# Mutations in a minibinder designed against cyanophycinase

The target was cyanophycinase from Alphaproteobacteria.

Target sequence: MANAARLPSTPRPGSGRESHRIGDLHMVPGLGLIPNVIIDQHFAERGRIGRLLGAVAHNPRMLGIGIDEDTAIVAEADVLPVIGSGGVTIIDASAVTRSNIAEAKPDRVLSMHDVTLHALSAGDRFHLPTRRPRAP

Starting binder: SSPRMVFVNLGRFGGMTIDEHGNLVDPDRVAILDEDGRVERYVTYEEMRAELTPEQRAAVDRLMAQIREVLAQ

A model of the two together, with the target as the first chain:
Amino acid sequence: MANAARLPSTPRPGSGRESHRIGDLHMVPGLGLIPNVIIDQHFAERGRIGRLLGAVAHNPRMLGIGIDEDTAIVAEADVLPVIGSGGVTIIDASAVTRSNIAEAKPDRVLSMHDVTLHALSAGDRFHLPTRRPRAP
Amino acid sequence: SSPRMVFVNLGRFGGMTIDEHGNLVDPDRVAILDEDGRVERYVTYEEMRAELTPEQRAAVDRLMAQIREVLAQ
Repeated sequence: MANAARLPSTPRPGSGRESHRIGDLHMVPGLGLIPNVIIDQHFAERGRIGRLLGAVAHNPRMLGIGIDEDTAIVAEADVLPVIGSGGVTIIDASAVTRSNIAEAKPDRVLSMHDVTLHALSAGDRFHLPTRRPRAP
Repeated sequence: SSPRMVFVNLGRFGGMTIDEHGNLVDPDRVAILDEDGRVERYVTYEEMRAELTPEQRAAVDRLMAQIREVLAQ
């Protein structure tokens, strides 16, 4: 996976960085798209939630889905079951009250308020139309 | 409704997509990622498997078997 996600600048990834800066977003292999969803299939290391947050900040109507190592989701109609040994992180920005993404300065750290996060594991399902998780 | 698709994370070997028949969508273009998540190079699925440790290979095979079981339902 490329780069920490940032608005229109060259990313400056570093070990231990956990914040996502504006202008640091890059779309790379491993970020799959299905209608209204951004999928990050290389969602394994520290700082990776920042990349997903950046992607969602640029496309706030889309649902962000981060898939951990040894983990999969099955896209079935409007339900996404989780399989495997890791987790799936869902980022839903539909209720966000503030974001600095439109302020468009390179190297500014992303700010996003009231993001909904779901942490899912094997057996959980996510219902796309309602954006609600469902247990086994 | 959309065709059934599976999105898989294989760790440092990037992500794979599997179709409704259990087949890899792009087996000739598996990304090998560096520590920062950037694409270092592309390999085939067969080449990727050759780079795995026995433990990693077992984990991949186990996950693929689970996926195929779900797709068979």

All structures and mutational effects were computed, and none was measured.

## V8W, G11T, T17N and G37E

In complex with the target, the V8W/G11T/T17N/G37E variant had much lower predicted affinity than its parent, the starting design. In the binder's first strand, W8 lost valine's packing on target A72 and backbone hydrogen bond to Q41, while T11 lost the backbone bond to H42. Loop residue E37 gained salt bridges to target R12 and R48 but approached the like-charged D40. The larger side chains may have unseated the strand.

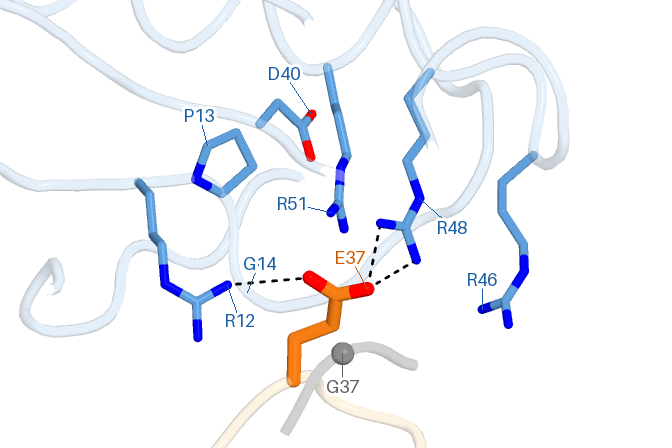
G37E near target R12, D40 and R48, with the old side chain gray, the new one orange and target residues blue. These views use one predicted model apiece and draw its polar contacts as dashes; some don't hold up in repeat predictions, and the text doesn't count them.

## S1Y and V8H

All told, the S1Y/V8H variant was predicted to bind much more weakly. Position 1 made no stable contact, and H8 retained valine's contacts with target Q41 and A72. The binder shifted, however, and its V6, F7 and M16 lost contacts, suggesting that histidine fitted the strand poorly.

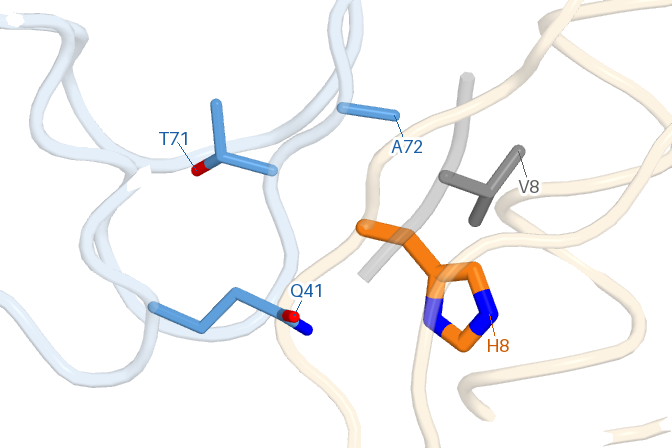
V8H with target Q41, T71 and A72.

## R12Y and R38T

Following R12Y and R38T, predicted binding was worse than the parent's. Both loop arginines had only grazed the target, and their replacements added no firm contact. Binder V8 lost its contacts with target Q41 and A72, so any effect was probably indirect.

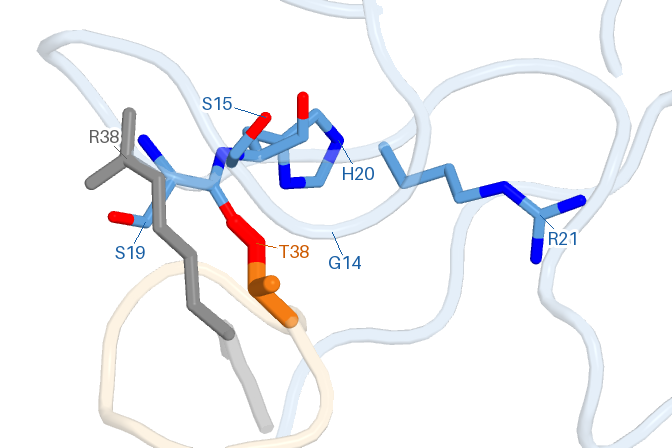
R38T with target G14, S15 and R21, the old binder overlaid on the new pose.

## V6I and L33T

The V6I/L33T variant was affinity-reducing in the modelled complex. I6 packed on target V74 as valine had, while T33, in the third strand, exchanged hydrophobic packing on target H42 for a hydrogen bond. Binder helix residues L63 and I67 lost packing, which may have outweighed that bond.

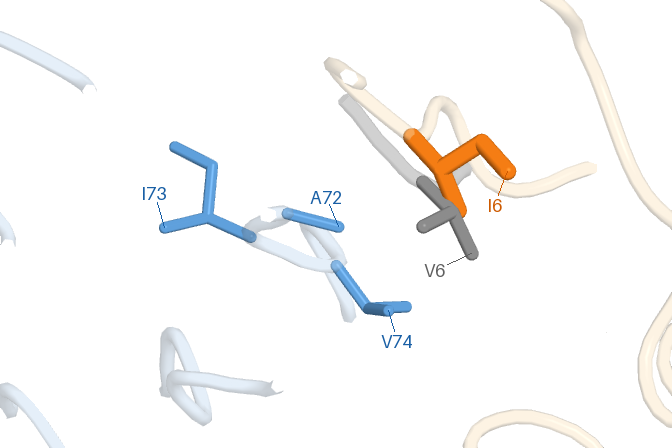
V6I with target A72, I73 and V74.

## R12L and D36S

Overall, the R12L/D36S variant was expected to bind far more weakly. L12 lost arginine's marginal contact with target H42, S36 only brushed target D24, and binder Q66 left target I83. These small changes did not explain so large a decline.

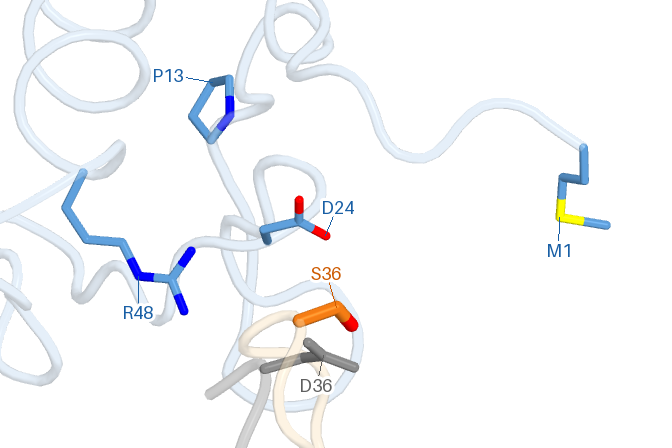
D36S with target P13, D24 and R48.

## G11A and V39M

With G11A and V39M, the target was predicted to be bound less well. A11 kept the backbone bond to target H42, and position 39 stayed out of contact. Binder N9 and M16 lost hydrogen bonds to target Q41, possibly because even a methyl group at position 11 altered the strand's fit.

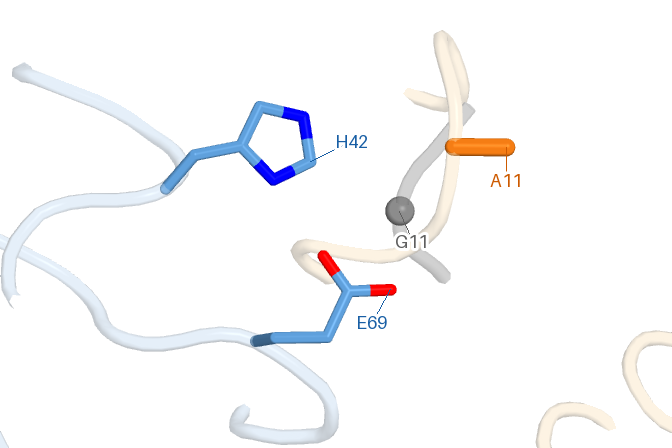
G11A with target H42 and E69.

## V8I and G15D

For the complex, the V8I/G15D variant lowered computed affinity. Although only slightly larger than valine, I8 lost the bond to target Q41 and the packing on A72. D15, in the second strand, gained a salt bridge to target R6 and packed on Q41, apparently without compensating.

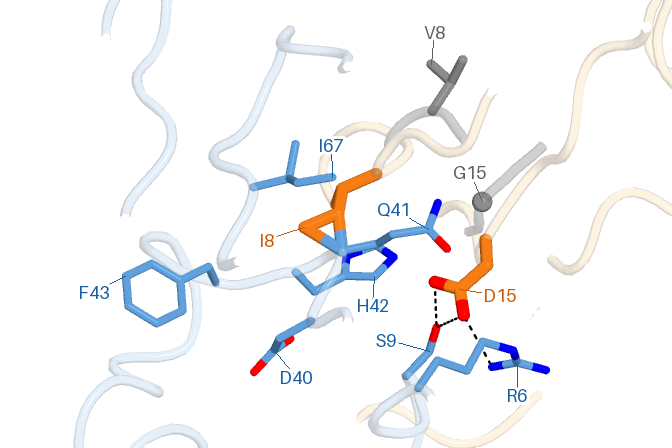
V8I and G15D with target R6, Q41 and H42, the old binder overlaid on the new pose.

## R4N and G11N

Taken together, R4N and G11N weakened predicted binding. N4 lost arginine's packing on target E76, while N11 added a backbone bond to target E69. Binder F7 lost packing on target I34 and I73, a hydrophobic contact that the extra bond may not have repaid.

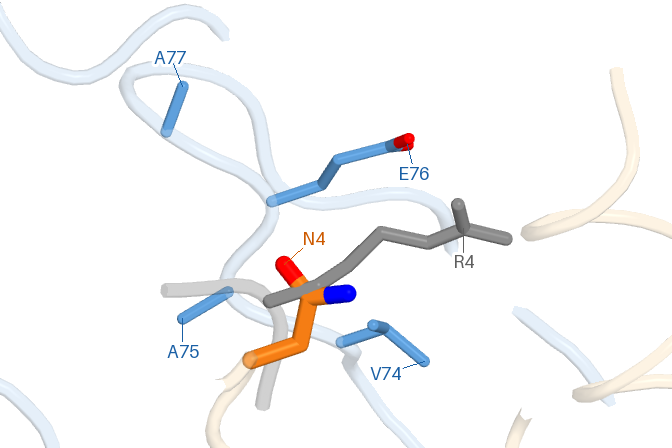
R4N with target V74, A75 and E76.

## M16L, E35D, Q66Y and I67K

After M16L, E35D, Q66Y and I67K, predicted binding was far worse than the parent's. The variant could not be placed reliably on the target, so its contacts were unknown. In the parent's second helix, Q66 and I67 had rested on target I83 and A72. Lysine's charge would plausibly be unwelcome on that nonpolar surface, but its effect was not isolated.

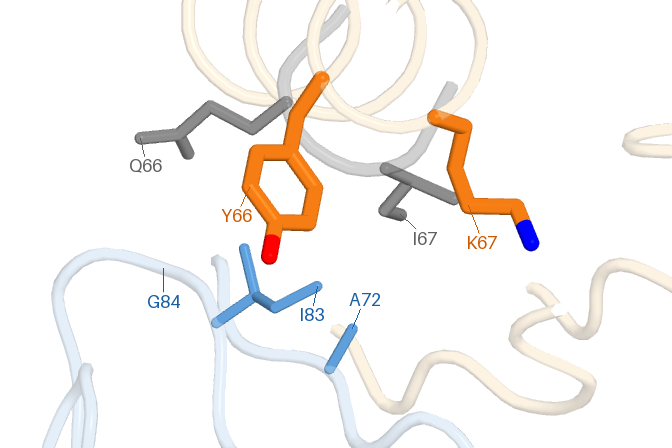
Q66Y and I67K with target A72, I83 and G84, the variant overlaid on the earlier pose.

## S1G, R4A, R38N and V39I

In the modelled complex, the S1G/R4A/R38N/V39I variant reduced affinity. A4 still packed on target E76 but had no charge to complement it, and the other mutated sites made marginal contact at most. Binder M16 lost its bond to target Q41 and binder I67 left A72, although no single cause stood out.

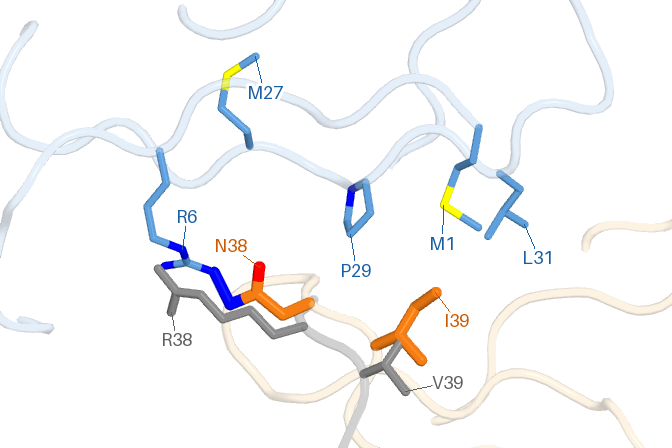
R38N and V39I with target M27, P29 and L31, the old binder overlaid on the new pose.

## N9Y and R38L

All told, the N9Y/R38L variant was predicted to bind more weakly. Binder N9 had hydrogen-bonded to the backbone of target Q41, I67 and D68 and paired its own backbone with D70 and T71. Y9 kept only the D70 bond, and L38 made no stable contact. An aromatic ring probably could not replace the compact amide in this polar site.

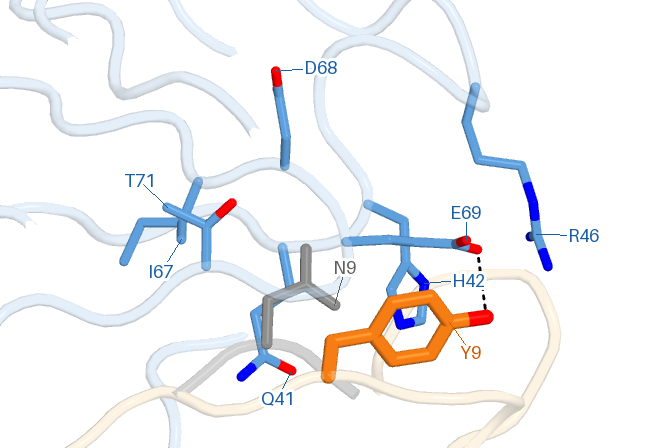
N9Y with target Q41, I67, D68 and T71.

## G15P and R38E

Following G15P and R38E, predicted binding was better than the parent's. P15 only grazed target H26 and Q41, and E38 made no lasting contact. As the binder shifted, its R4 formed a salt bridge with target E76 and its N9 packed on H42, while its M16, L33 and I67 lost contacts. Proline may have stiffened the backbone, but the contacts did not clearly explain the gain. This variant became the parent.

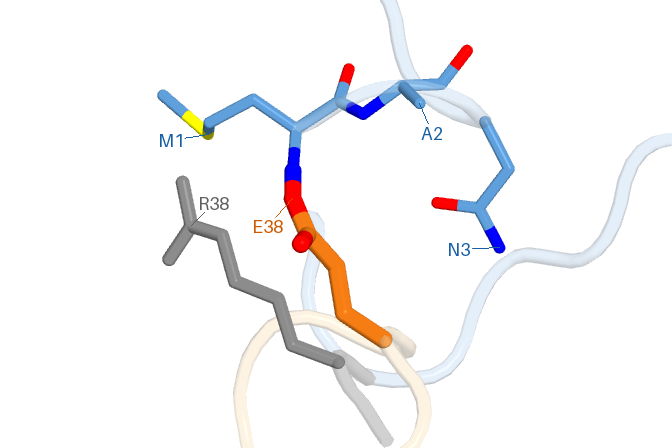
R38E with target M1, A2 and N3, the old binder overlaid on the new pose.

## N9V and I18Y

For the complex, the N9V/I18Y variant sharply reduced predicted affinity. V9 preserved backbone pairing with target D70 and T71 but lost the hydrogen bonds to Q41, H42, I67 and D68. Y18 lost only a marginal contact with target V74. Packing at position 9 therefore seemed a poor substitute for the amide's bonds.

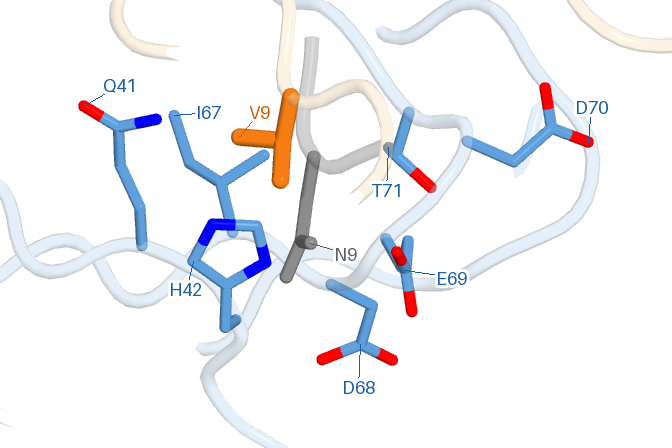
N9V with target Q41, H42, I67 and D68.

## N9A and P15T

Overall, the N9A/P15T variant was expected to bind much more weakly. A9 retained only packing on target I67, losing even the backbone pairing, and T15 merely brushed target L31. This again implicated the asparagine, although removing the proline may have contributed.

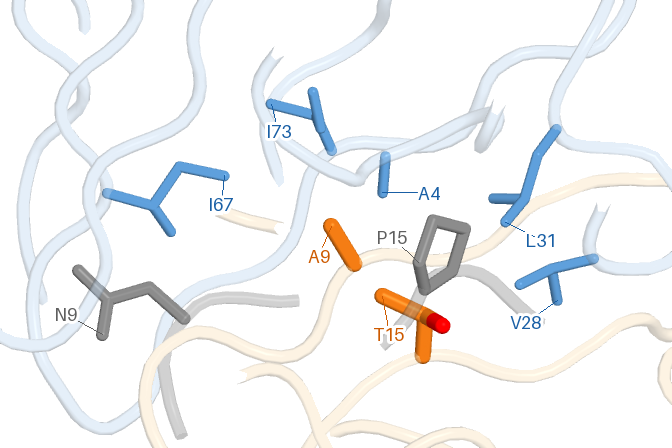
N9A and P15T with target L31, I67 and I73, the old binder overlaid on the new pose.

## P3V, R4V, G37S and V70I

With P3V, R4V, G37S and V70I, the target was predicted to be bound far less well. V4 lost the salt bridge to target E76 and the packing on V74, while helix residue I70 kept target P81 but lost I83. V3 and S37 made no firm contact, making positions 4 and 70 the likelier causes.

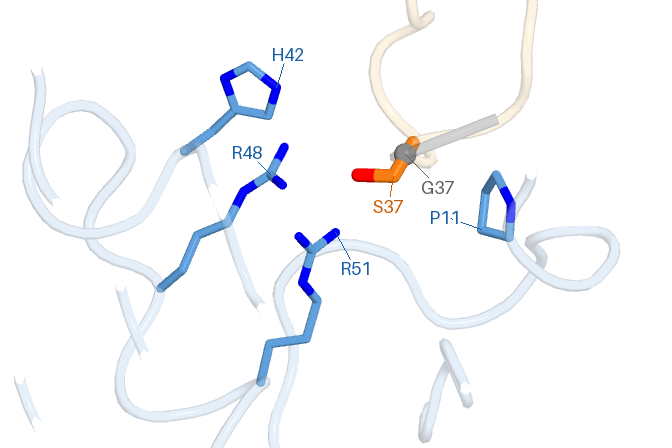
G37S with target H42, R48 and R51, the old binder overlaid on the new pose.

## G37S and E38I

The G37S/E38I variant was roughly affinity-neutral in the modelled complex and was not kept. S37 grazed target L7 and H42, and I38 grazed V28. This suggested that G37S alone had not caused the preceding decline and that the charge on binder E38 was dispensable.

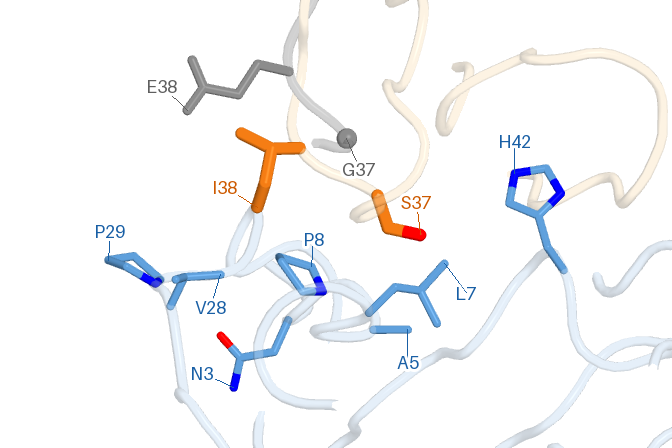
G37S and E38I with target L7, V28 and H42.

## P3N and M5I

Taken together, P3N and M5I strengthened predicted binding. Position 3 remained out of contact. I5 kept the backbone pairing with target A75 and packed on target L33 instead of L31, while binder R4 gained packing on A75. The preference of β-branched isoleucine for strands may have helped. Both mutations were carried forward.

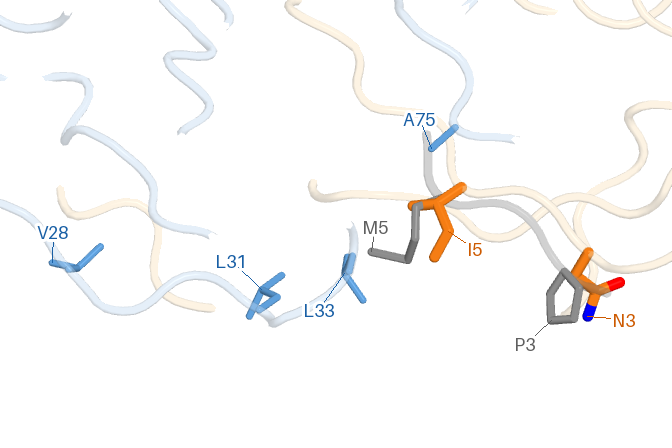
M5I and P3N with target L31, L33 and A75.

## E47Q, L52M, Q56K and V70H

After E47Q, L52M, Q56K and V70H, predicted binding surpassed the parent's. Q47 and M52 stayed clear of the target. In the second helix, K56 formed salt bridges with target E69 and D70, where glutamine had made no stable contact. H70 kept valine's packing on target P81 and I83, added V74 and E76, and hydrogen-bonded to E76. Both plausibly helped by complementing acidic residues, though neither was tested alone. All four mutations were retained.

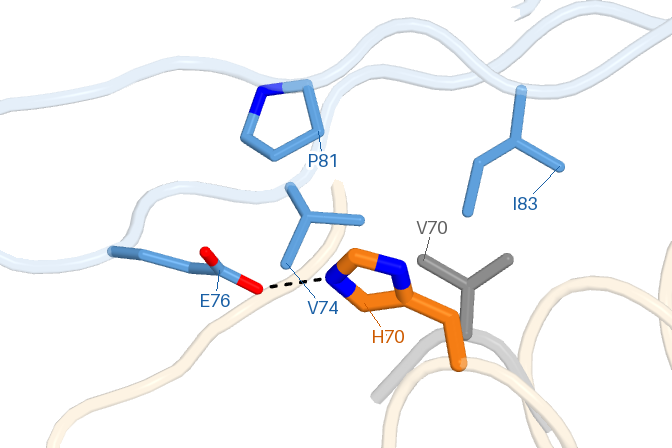
V70H with target V74, E76, P81 and I83, the old binder overlaid on the new pose.

## R4S, F7Y, L10A and I67V

In complex with the target, the R4S/F7Y/L10A/I67V variant had lower predicted affinity. S4 lost the salt bridge to target E76, and the shorter V67 lost A72. Y7 gained a hydrogen bond to target Q41 and packing on target I67 but left I34, while position 10 remained marginal. Binder V8 and M16 also lost their bonds to Q41, and the losses apparently outweighed the gains.

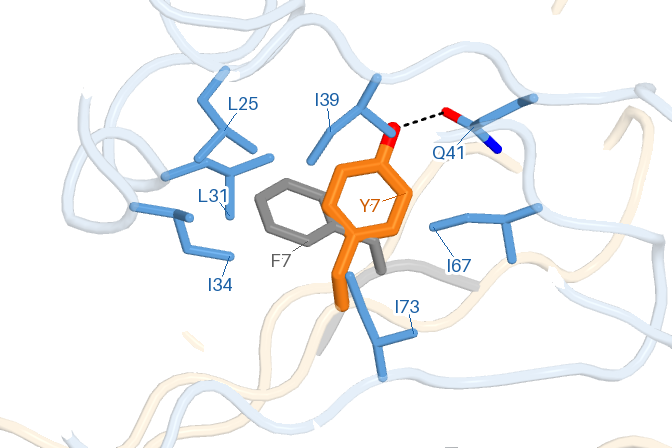
F7Y with target I34, I39, Q41 and I73.

## Final design and target preferences

The best design carried P3N, M5I, G15P, R38E, E47Q, L52M, Q56K and V70H. It had a confidently modelled interface and was predicted to bind far better than the starting design.

Final binder: SSNRIVFVNLGRFGPMTIDEHGNLVDPDRVAILDEDGEVERYVTYEQMRAEMTPEKRAAVDRLMAQIREHLAQ

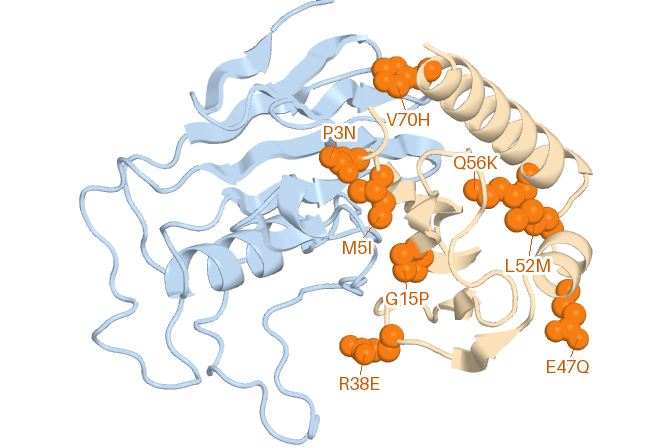
The final complex, with the target pale blue, the binder pale orange and side chains that differ from the start as orange spheres.

The predictions favored a binder strand paired with target D70 to A75 through positions 5, 7 and 9. Asparagine at position 9 supplied hydrogen bonds to the target backbone, and F7 filled a largely hydrophobic site formed by target L31, I34, I39, Q41 and I73. Branched nonpolar residues suited positions 5 and 6, with compact valine at 8 and glycine at 11.

Elsewhere on the binder, the predictions favored hydrophobic helix residues L63 and I67 over target A72 and I83, with L33 against target H42 and P15 against Q41. Target acids were matched by binder R4 and H70 at E76, and by K56 at E69 and D70.

Because mutations always came in groups, these preferences remained inferences. The predictions argued against replacing binder N9 or R4, enlarging V8 or G11, placing a charge at binder position 67, or gaining peripheral salt bridges at the expense of the paired strand.